The target was a SAM domain-containing protein from Strongyloididae.

Target sequence: MSRPYKINFHRPMCFWNANEVEAWLKIKKPKLALRYSGIFINNYVTGRVLVDLTEADLAEIGVNNHEERQELLVEIKKGRLTSDLDEMMKLKDI

Starting antibody Fv: VH: EVKLVESGGGLVQPGGSLTLSCATSGFTFGTGLMYWVRQTPEKRLEWVAYIILVAGVTYYSDAVKGRFTISRDNAKNTLFLQMSRLKSEDTAVYYCARGHSIDWHYWGQGTSVTVSS VL: DVVMTQTPLSLPVSLGDQASISCRSSQSIDPSDPFTFLHWYLQKPGQSPKLLIYKISNRYSGVPDRFSGSGSGTDFTLKISRVEAEDLGVYFCSQFYVGGSFTFGGGTKLEIK

The two are predicted to dock like this:
């Protein structure tokens, strides 16, 4: 069983494995996960890949709808910001 | 039909440089994963490098890290392996290969690299 | 790196025999991870390696059903129920973890007695 937000909290998004990426997408955008999780798997989208995706990259792998590409990019940016905030909190605790 | 054709191999002196090319067709370049694997004269298979094409994320084996660069040209549907500071241990047949879900793995026929003084 | 240990190194058979090739990994392979792979390849003389079995037990397109793969954890097996002449060559197992290493066993030569 995946823990989308809890597993994201203890690691930056760029370190997520395939299962964590899929779990995150299923929670944040379940309809897009249903449509595009297979494409993400086929293109080896780990957290390391996810954080670097551009709109052109999404179109290349088959996310053909502009609005859906923007939805995905917004969620990626939110996840990166959440990861950055978590890292700042850890540095303050040191 | 998926095709992968390697070229650019040859004889090179130790310390030299060589760039291998892998011309591709039959799939959307920029998707999936591509890699270079080599087969030594002892017939052992060793990975060299791979690239996740959608974001250009690259990985290298310890044997080549810092000396080889994997790259691609999306406009030409071509994968490259730039090799520098070549050693006798780099002598091998170099294969270009592709992984994707439906066509999981395709390998080219290989190009031979010999590093000898 | 994950070390792949393959046995035997040479496997002489008669045509029609059953053959079994073993592959052991130094780390456990999780079949539920979509980016961790254990594969089997066949390299016939003068050819590049070709995918035979992917993700432990799945036959690649065009591979006859006399080939089967099995295993879990660190121990994996490729079996051929009735060896045919076209099956002769060198078999390699491999593991691949996306984001990490891609390593091969040392090979098993299947040859006629």

All structures and outcomes were obtained by computation, and none was measured experimentally.

The first trial introduced heavy-chain p.Ala55Arg (numbered sequentially along each chain); predicted binding diminished. Alanine had rested against target Val49, whereas arginine also reached Asp52 and Leu53, hydrogen-bonded to the Asp52 backbone and formed a salt bridge with Asp57. The cost of ordering and desolvating a long, charged side chain may have outweighed these gains. The starting design remained the reference, the best design so far.

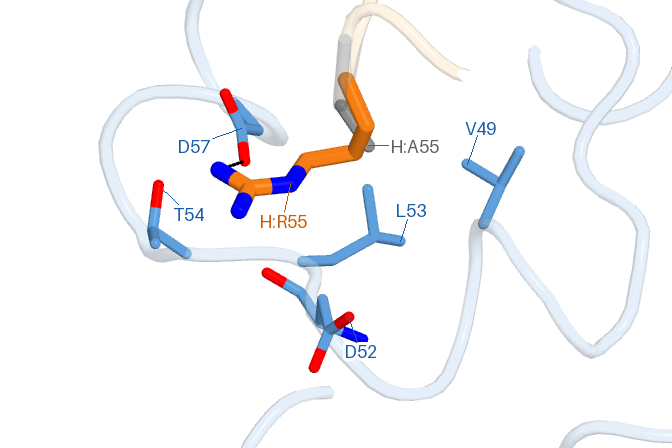
Heavy-chain p.Ala55Arg, with the old side chain in gray, the new one in orange, and target Val49, Asp52, Leu53 and Asp57 in blue. Here and below, any dashes link polar atoms that lie close in one sampled model; the discussion ignores those that don't recur across predictions.

The binder bearing heavy-chain p.Leu33Phe + p.Val54Asn was predicted to fall far short of the reference. Leucine had lain against target Tyr44, and valine against target Leu53, Asp57 and Ile61. The variant could not be placed reliably, so crowding by phenylalanine could not be distinguished from the loss of a nonpolar contact.

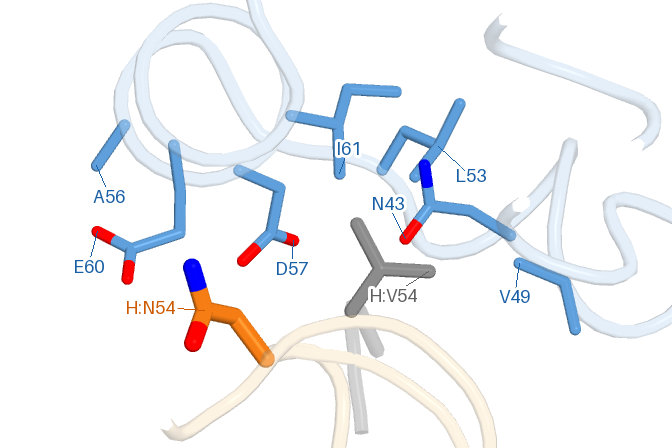
Heavy-chain p.Val54Asn, superimposed on the earlier pose, near target Leu53, Asp57 and Ile61.

What heavy-chain p.Gly32Ala did to modelled binding was weaken it. Both residues made a backbone hydrogen bond to target Asn43, so the contacts offered no explanation. The loop may have needed a conformation that glycine adopts more easily.

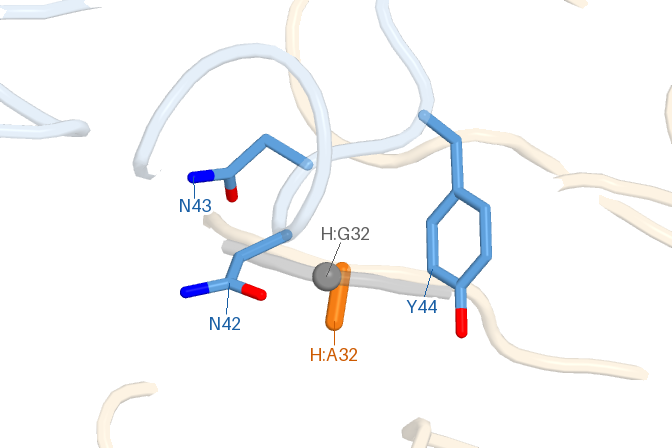
Heavy-chain p.Gly32Ala beside target Asn42, Asn43 and Tyr44.

The complex with the heavy-chain p.Val54Asn + light-chain p.Phe35Ser variant was predicted to be far weaker than that of the reference. No dependable binding mode emerged. Phenylalanine had covered target Ala18, Ile41, Tyr44, Val45 and Thr46, and valine had reached target Leu53 and Ile61. Polar replacements plausibly removed hydrophobic burial at both sites, although neither swap was tested alone.

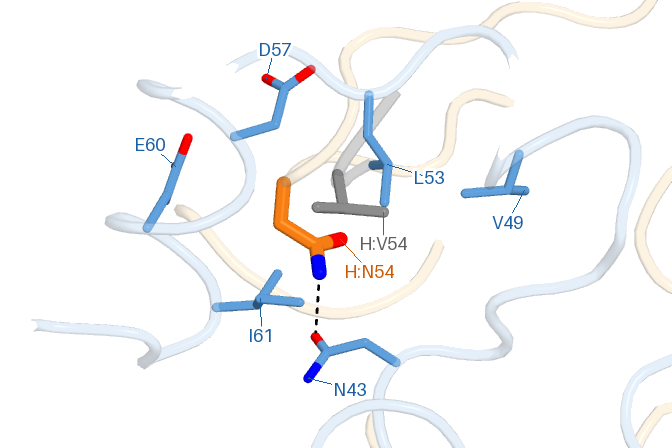
Heavy-chain p.Val54Asn among target Val49, Leu53, Asp57 and Ile61.

With heavy-chain p.Ile52Asn present, the binder's hold was expected to stay about the same. Isoleucine had contacted target Tyr44 and Val49; asparagine kept Val49 and hydrogen-bonded to the backbone of Asn43 and Tyr44. Nearby, heavy-chain Val54 exchanged target Leu53 for Asn43 and Val49. The polar bonds may have compensated for lost packing, but the swap was not retained.

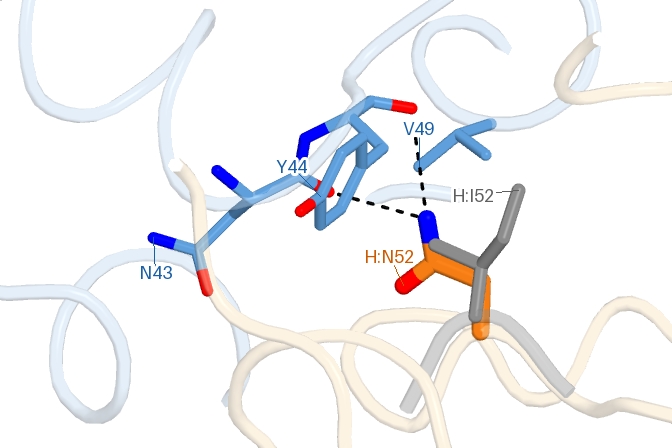
Heavy-chain p.Ile52Asn with target Asn43, Tyr44 and Val49.

The next mutant carried heavy-chain p.Val57Tyr + p.His100Asn; computed binding declined. Tyrosine preserved valine's contacts with target Arg48 and Val49 and added a hydrogen bond to Asp52. Asparagine only grazed target Asn42, against which histidine had packed. That loss might have mattered, but hydrogen bonds also appeared elsewhere, and the decline could not be assigned to either swap.

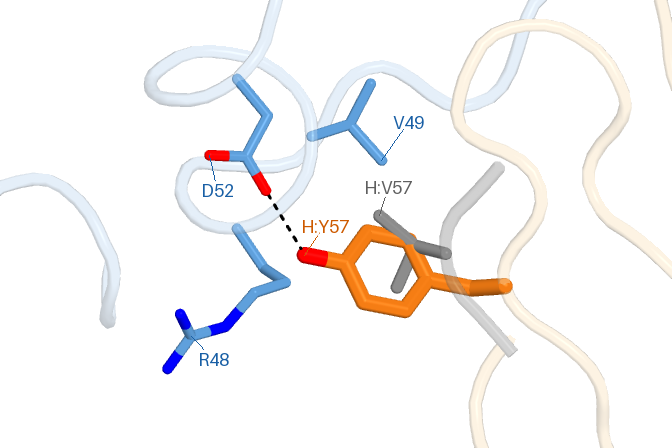
Heavy-chain p.Val57Tyr beside target Arg48, Val49 and Asp52.

The binder bearing heavy-chain p.Gly99Gln outperformed the reference in the predictions. Glycine, in CDR-H3, had scarcely reached target Tyr44, whereas glutamine lay against it and hydrogen-bonded to it. Its methylene groups and terminal amide probably suited a residue offering both a ring and polar groups. Heavy-chain Gly30 also gained a backbone hydrogen bond to target Glu60, and heavy-chain Ala55 met target Asp52. This variant became the reference.

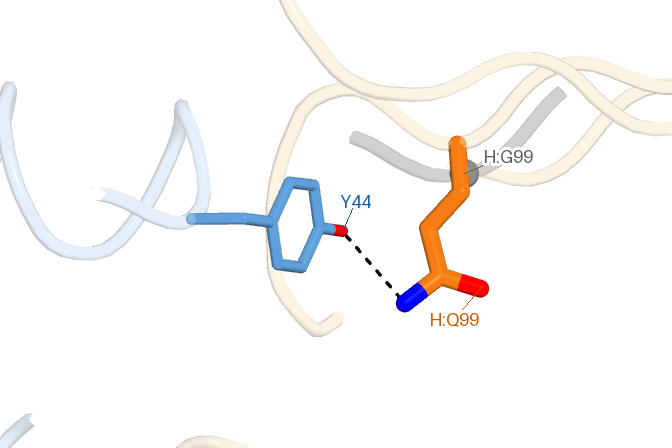
Heavy-chain p.Gly99Gln next to target Tyr44.

What light-chain p.Pro34Ile did to predicted binding was leave it essentially as it was. Isoleucine kept proline's contacts with target Ala18 and Ile41, extended to Asn19 and Glu22, and formed a backbone hydrogen bond to Asn19. Light-chain Phe35 meanwhile lost target Val45. The broader contact brought no evident benefit, and proline stayed.

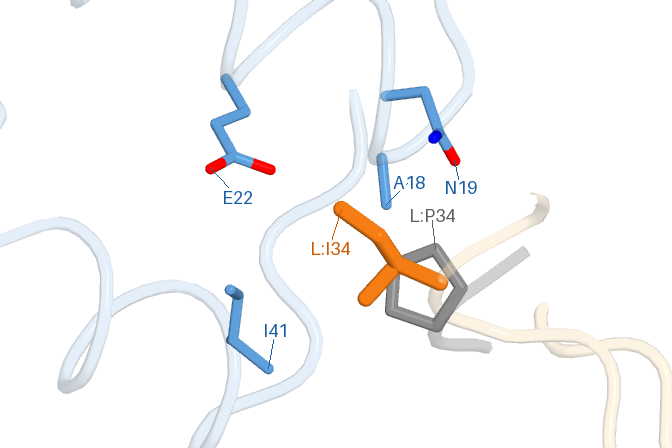
Light-chain p.Pro34Ile with target Ala18, Asn19, Glu22 and Ile41.

The complex with the light-chain p.Ser32Ala variant was computed to be about as tight as the reference. Serine had only brushed target Asn19, and alanine made no persistent contact, suggesting that the hydroxyl contributed little. The bond between heavy-chain Gly30 and target Glu60 disappeared without apparent cost. The reference was unchanged.

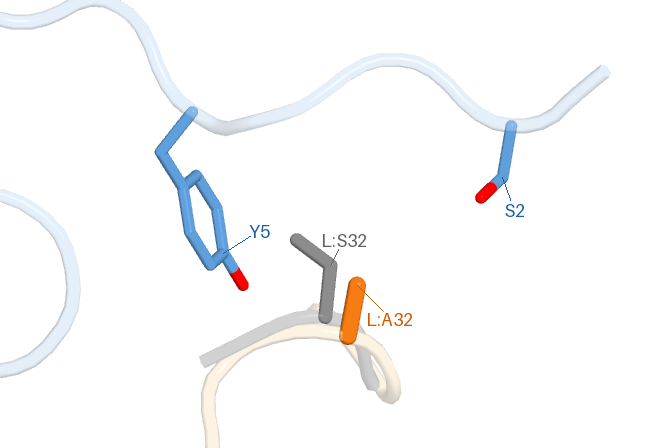
Light-chain p.Ser32Ala, shown with target Ser2 and Tyr5.

With heavy-chain p.Gly32Tyr + p.Ile52Thr present, the hold on the target was expected to loosen greatly. The glycine backbone had bonded to target Asn43, and isoleucine had touched target Tyr44 and Val49, but the variant's placement was too uncertain to assign contacts. Poor tolerance of tyrosine would agree with the earlier alanine result, although threonine could also have contributed.

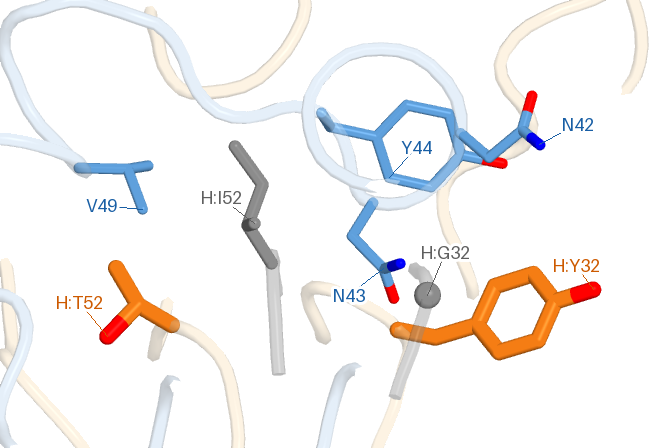
Heavy-chain p.Gly32Tyr + p.Ile52Thr near target Asn42, Asn43, Tyr44 and Val49.

Light-chain p.Phe35Leu followed; predicted binding was enhanced. Leucine retained target Ala18, Ile41 and Tyr44 while giving up Val45 and Thr46. Backbone hydrogen bonds appeared from heavy-chain Gln99 to target Tyr44 and from light-chain Ser32 to target Asn19, while that from heavy-chain Gly30 to target Glu60 was lost. A smaller but still hydrophobic residue may have let the loops settle more favorably. The swap was carried forward.

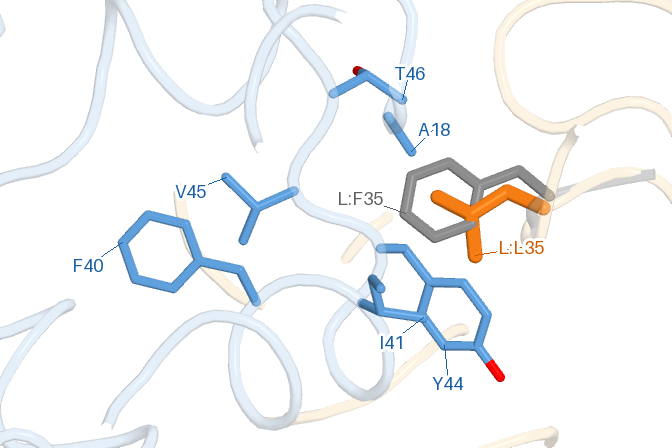
Light-chain p.Phe35Leu among target Ala18, Ile41, Tyr44, Val45 and Thr46.

The binder bearing heavy-chain p.Ala55Gly was predicted to underperform the reference by a wide margin. Alanine had packed against target Asp52, whereas glycine merely skimmed Asp57, and light-chain Ser32 lost its bond to target Asn19. Removing the methyl group probably cost a close contact and made CDR-H2 more flexible.

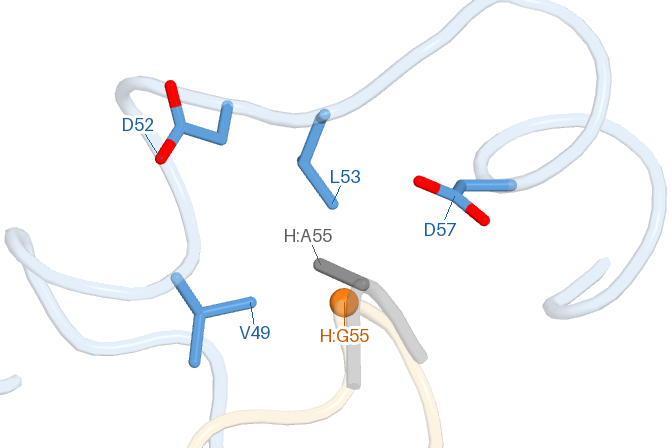
Heavy-chain p.Ala55Gly near target Val49, Asp52, Leu53 and Asp57.

The effect of heavy-chain p.Ile52Ser on modelled binding was to weaken it severely. The antibody adopted a different pose, with serine against target Glu60 instead of Tyr44 and Val49. Serine was perhaps too short to supply either isoleucine's packing or the hydrogen bonds that asparagine had made.

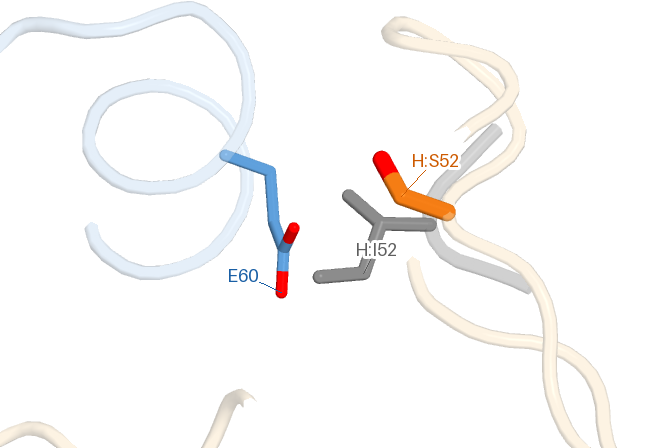
Heavy-chain p.Ile52Ser near target Glu60, with the old binder superimposed on the new pose.

The complex with the light-chain p.Ser32Glu variant was predicted to be roughly as tight as the reference. Both residues made a backbone hydrogen bond to target Asn19. Together with the alanine trial, this suggested that side-chain identity mattered little here, and serine was kept.

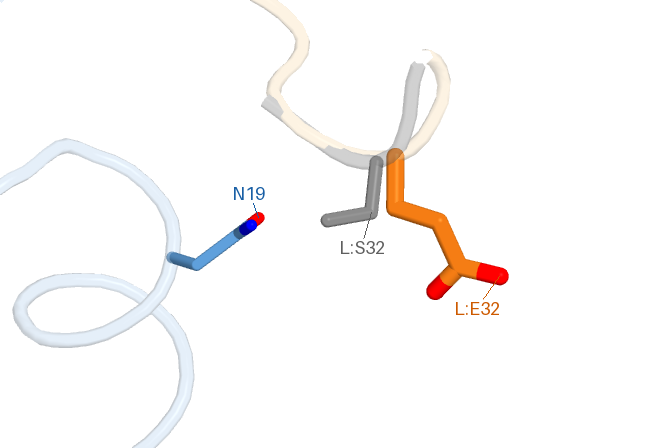
Light-chain p.Ser32Glu beside target Asn19.

With light-chain p.Pro34Ile present, now alongside light-chain Leu35, the expected hold was about unchanged. Isoleucine again added target Asn19 and Glu22 to proline's contacts, but the neighboring leucine lost target Ile41. In both backgrounds, gains at this position may have been offset at the next. The swap was not adopted.

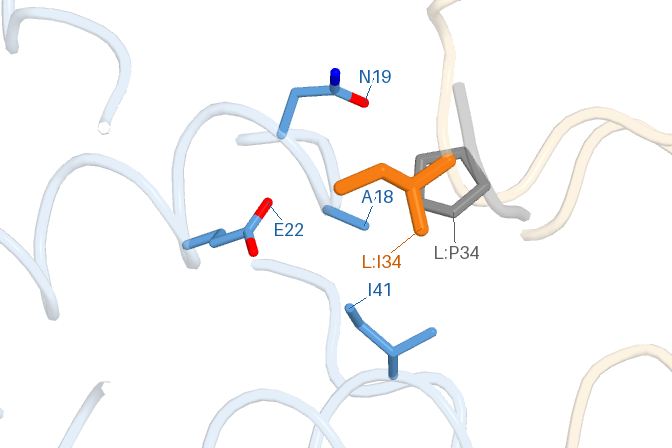
Light-chain p.Pro34Ile among target Ala18, Asn19, Glu22 and Ile41.

Another mutant combined heavy-chain p.Gly30Asn + p.Ser101Ala; computed binding improved. Glycine had only marginal contact with target Glu60, whereas asparagine packed against it and formed a hydrogen bond, a natural pairing for an amide and an acidic residue. Serine, initially bonded to target Asn42, by then only grazed Tyr44, and alanine touched both lightly. The contacts pointed toward asparagine, but no variant separated the swaps. Both entered the reference.

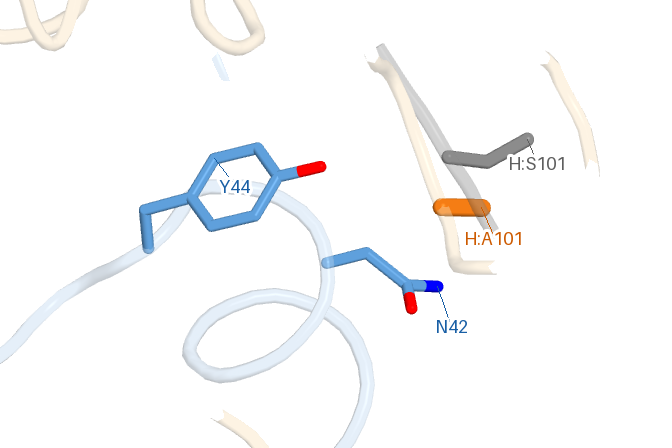
Heavy-chain p.Ser101Ala with target Asn42 and Tyr44.

The binder bearing light-chain p.Asp33Ser fared far worse than the reference in the predictions. Aspartate had made only glancing contact with target Ala18 and Asn19, serine made none consistently, and light-chain Pro34 gained target Asn19. These small changes did not explain the result. Aspartate may have shaped CDR-L1 or contributed longer-range electrostatics.

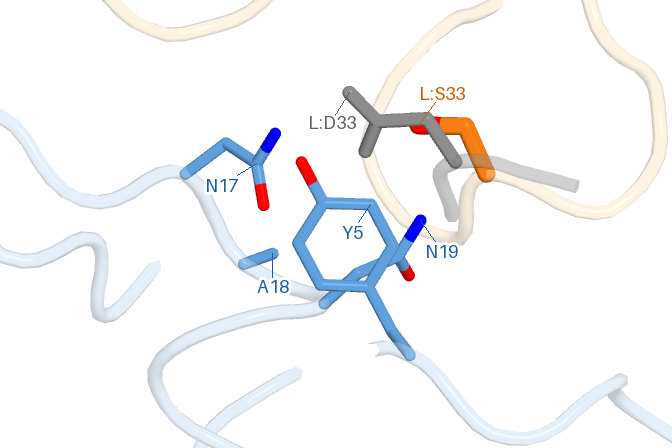
Light-chain p.Asp33Ser near target Asn17, Ala18 and Asn19.

What heavy-chain p.Ala55Lys did to predicted binding was weaken it. Alanine had contacted target Asp52; lysine added Val49 and Leu53, a hydrogen bond to the Asp52 backbone and a salt bridge with Asp57. Heavy-chain Val54, however, lost its contact with target Asp57. As with arginine, charge pairing apparently did not repay the cost of accommodating a long side chain.

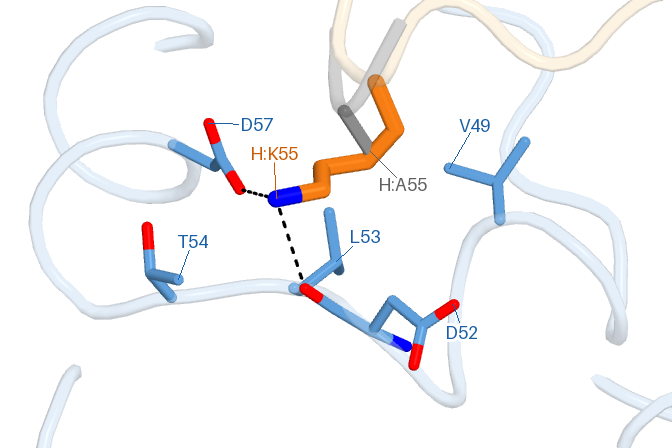
Heavy-chain p.Ala55Lys with target Val49, Asp52, Leu53 and Asp57.

The best design overall combined heavy-chain p.Gly30Asn + p.Gly99Gln + p.Ser101Ala with light-chain p.Phe35Leu. It was predicted to bind far better than the starting design, although confidence in its modelled interface was moderate.

Final design: VH: EVKLVESGGGLVQPGGSLTLSCATSGFTFNTGLMYWVRQTPEKRLEWVAYIILVAGVTYYSDAVKGRFTISRDNAKNTLFLQMSRLKSEDTAVYYCARQHAIDWHYWGQGTSVTVSS VL: DVVMTQTPLSLPVSLGDQASISCRSSQSIDPSDPLTFLHWYLQKPGQSPKLLIYKISNRYSGVPDRFSGSGSGTDFTLKISRVEAEDLGVYFCSQFYVGGSFTFGGGTKLEIK

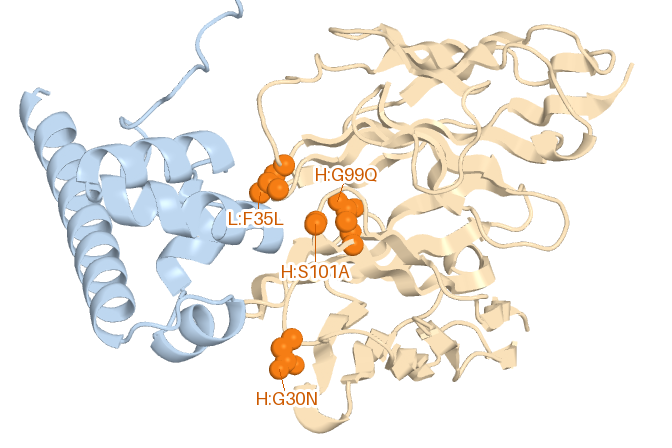
The whole final complex, with the target in pale blue, the binder in pale orange and side chains differing from the start as orange spheres.

The predictions favored a binder that surrounded target Tyr44, using glutamine at heavy-chain position 99 for both packing and hydrogen bonding, with nonpolar support from heavy-chain Leu33 and Ile52 and light-chain Leu35, Phe37 and Val98. Against target Ala18 and Ile41, leucine was preferred to phenylalanine at light-chain position 35, while proline or isoleucine served at 34. Heavy-chain Val54 covered target Asp57 and Ile61, and heavy-chain Val57 covered target Arg48 and Val49. Heavy-chain Asn30, facing target Glu60, was favored in combination with heavy-chain Ala101.

In the heavy chain, the predictions also favored keeping Gly32, keeping Ala55 over glycine or a long basic residue, and avoiding serine at position 52, where asparagine was tolerated. Both combinations that put asparagine at heavy-chain position 54 were strongly disfavored. In the light chain, position 32 accepted alanine or glutamate, whereas Asp33 was best retained despite making little direct contact with the target.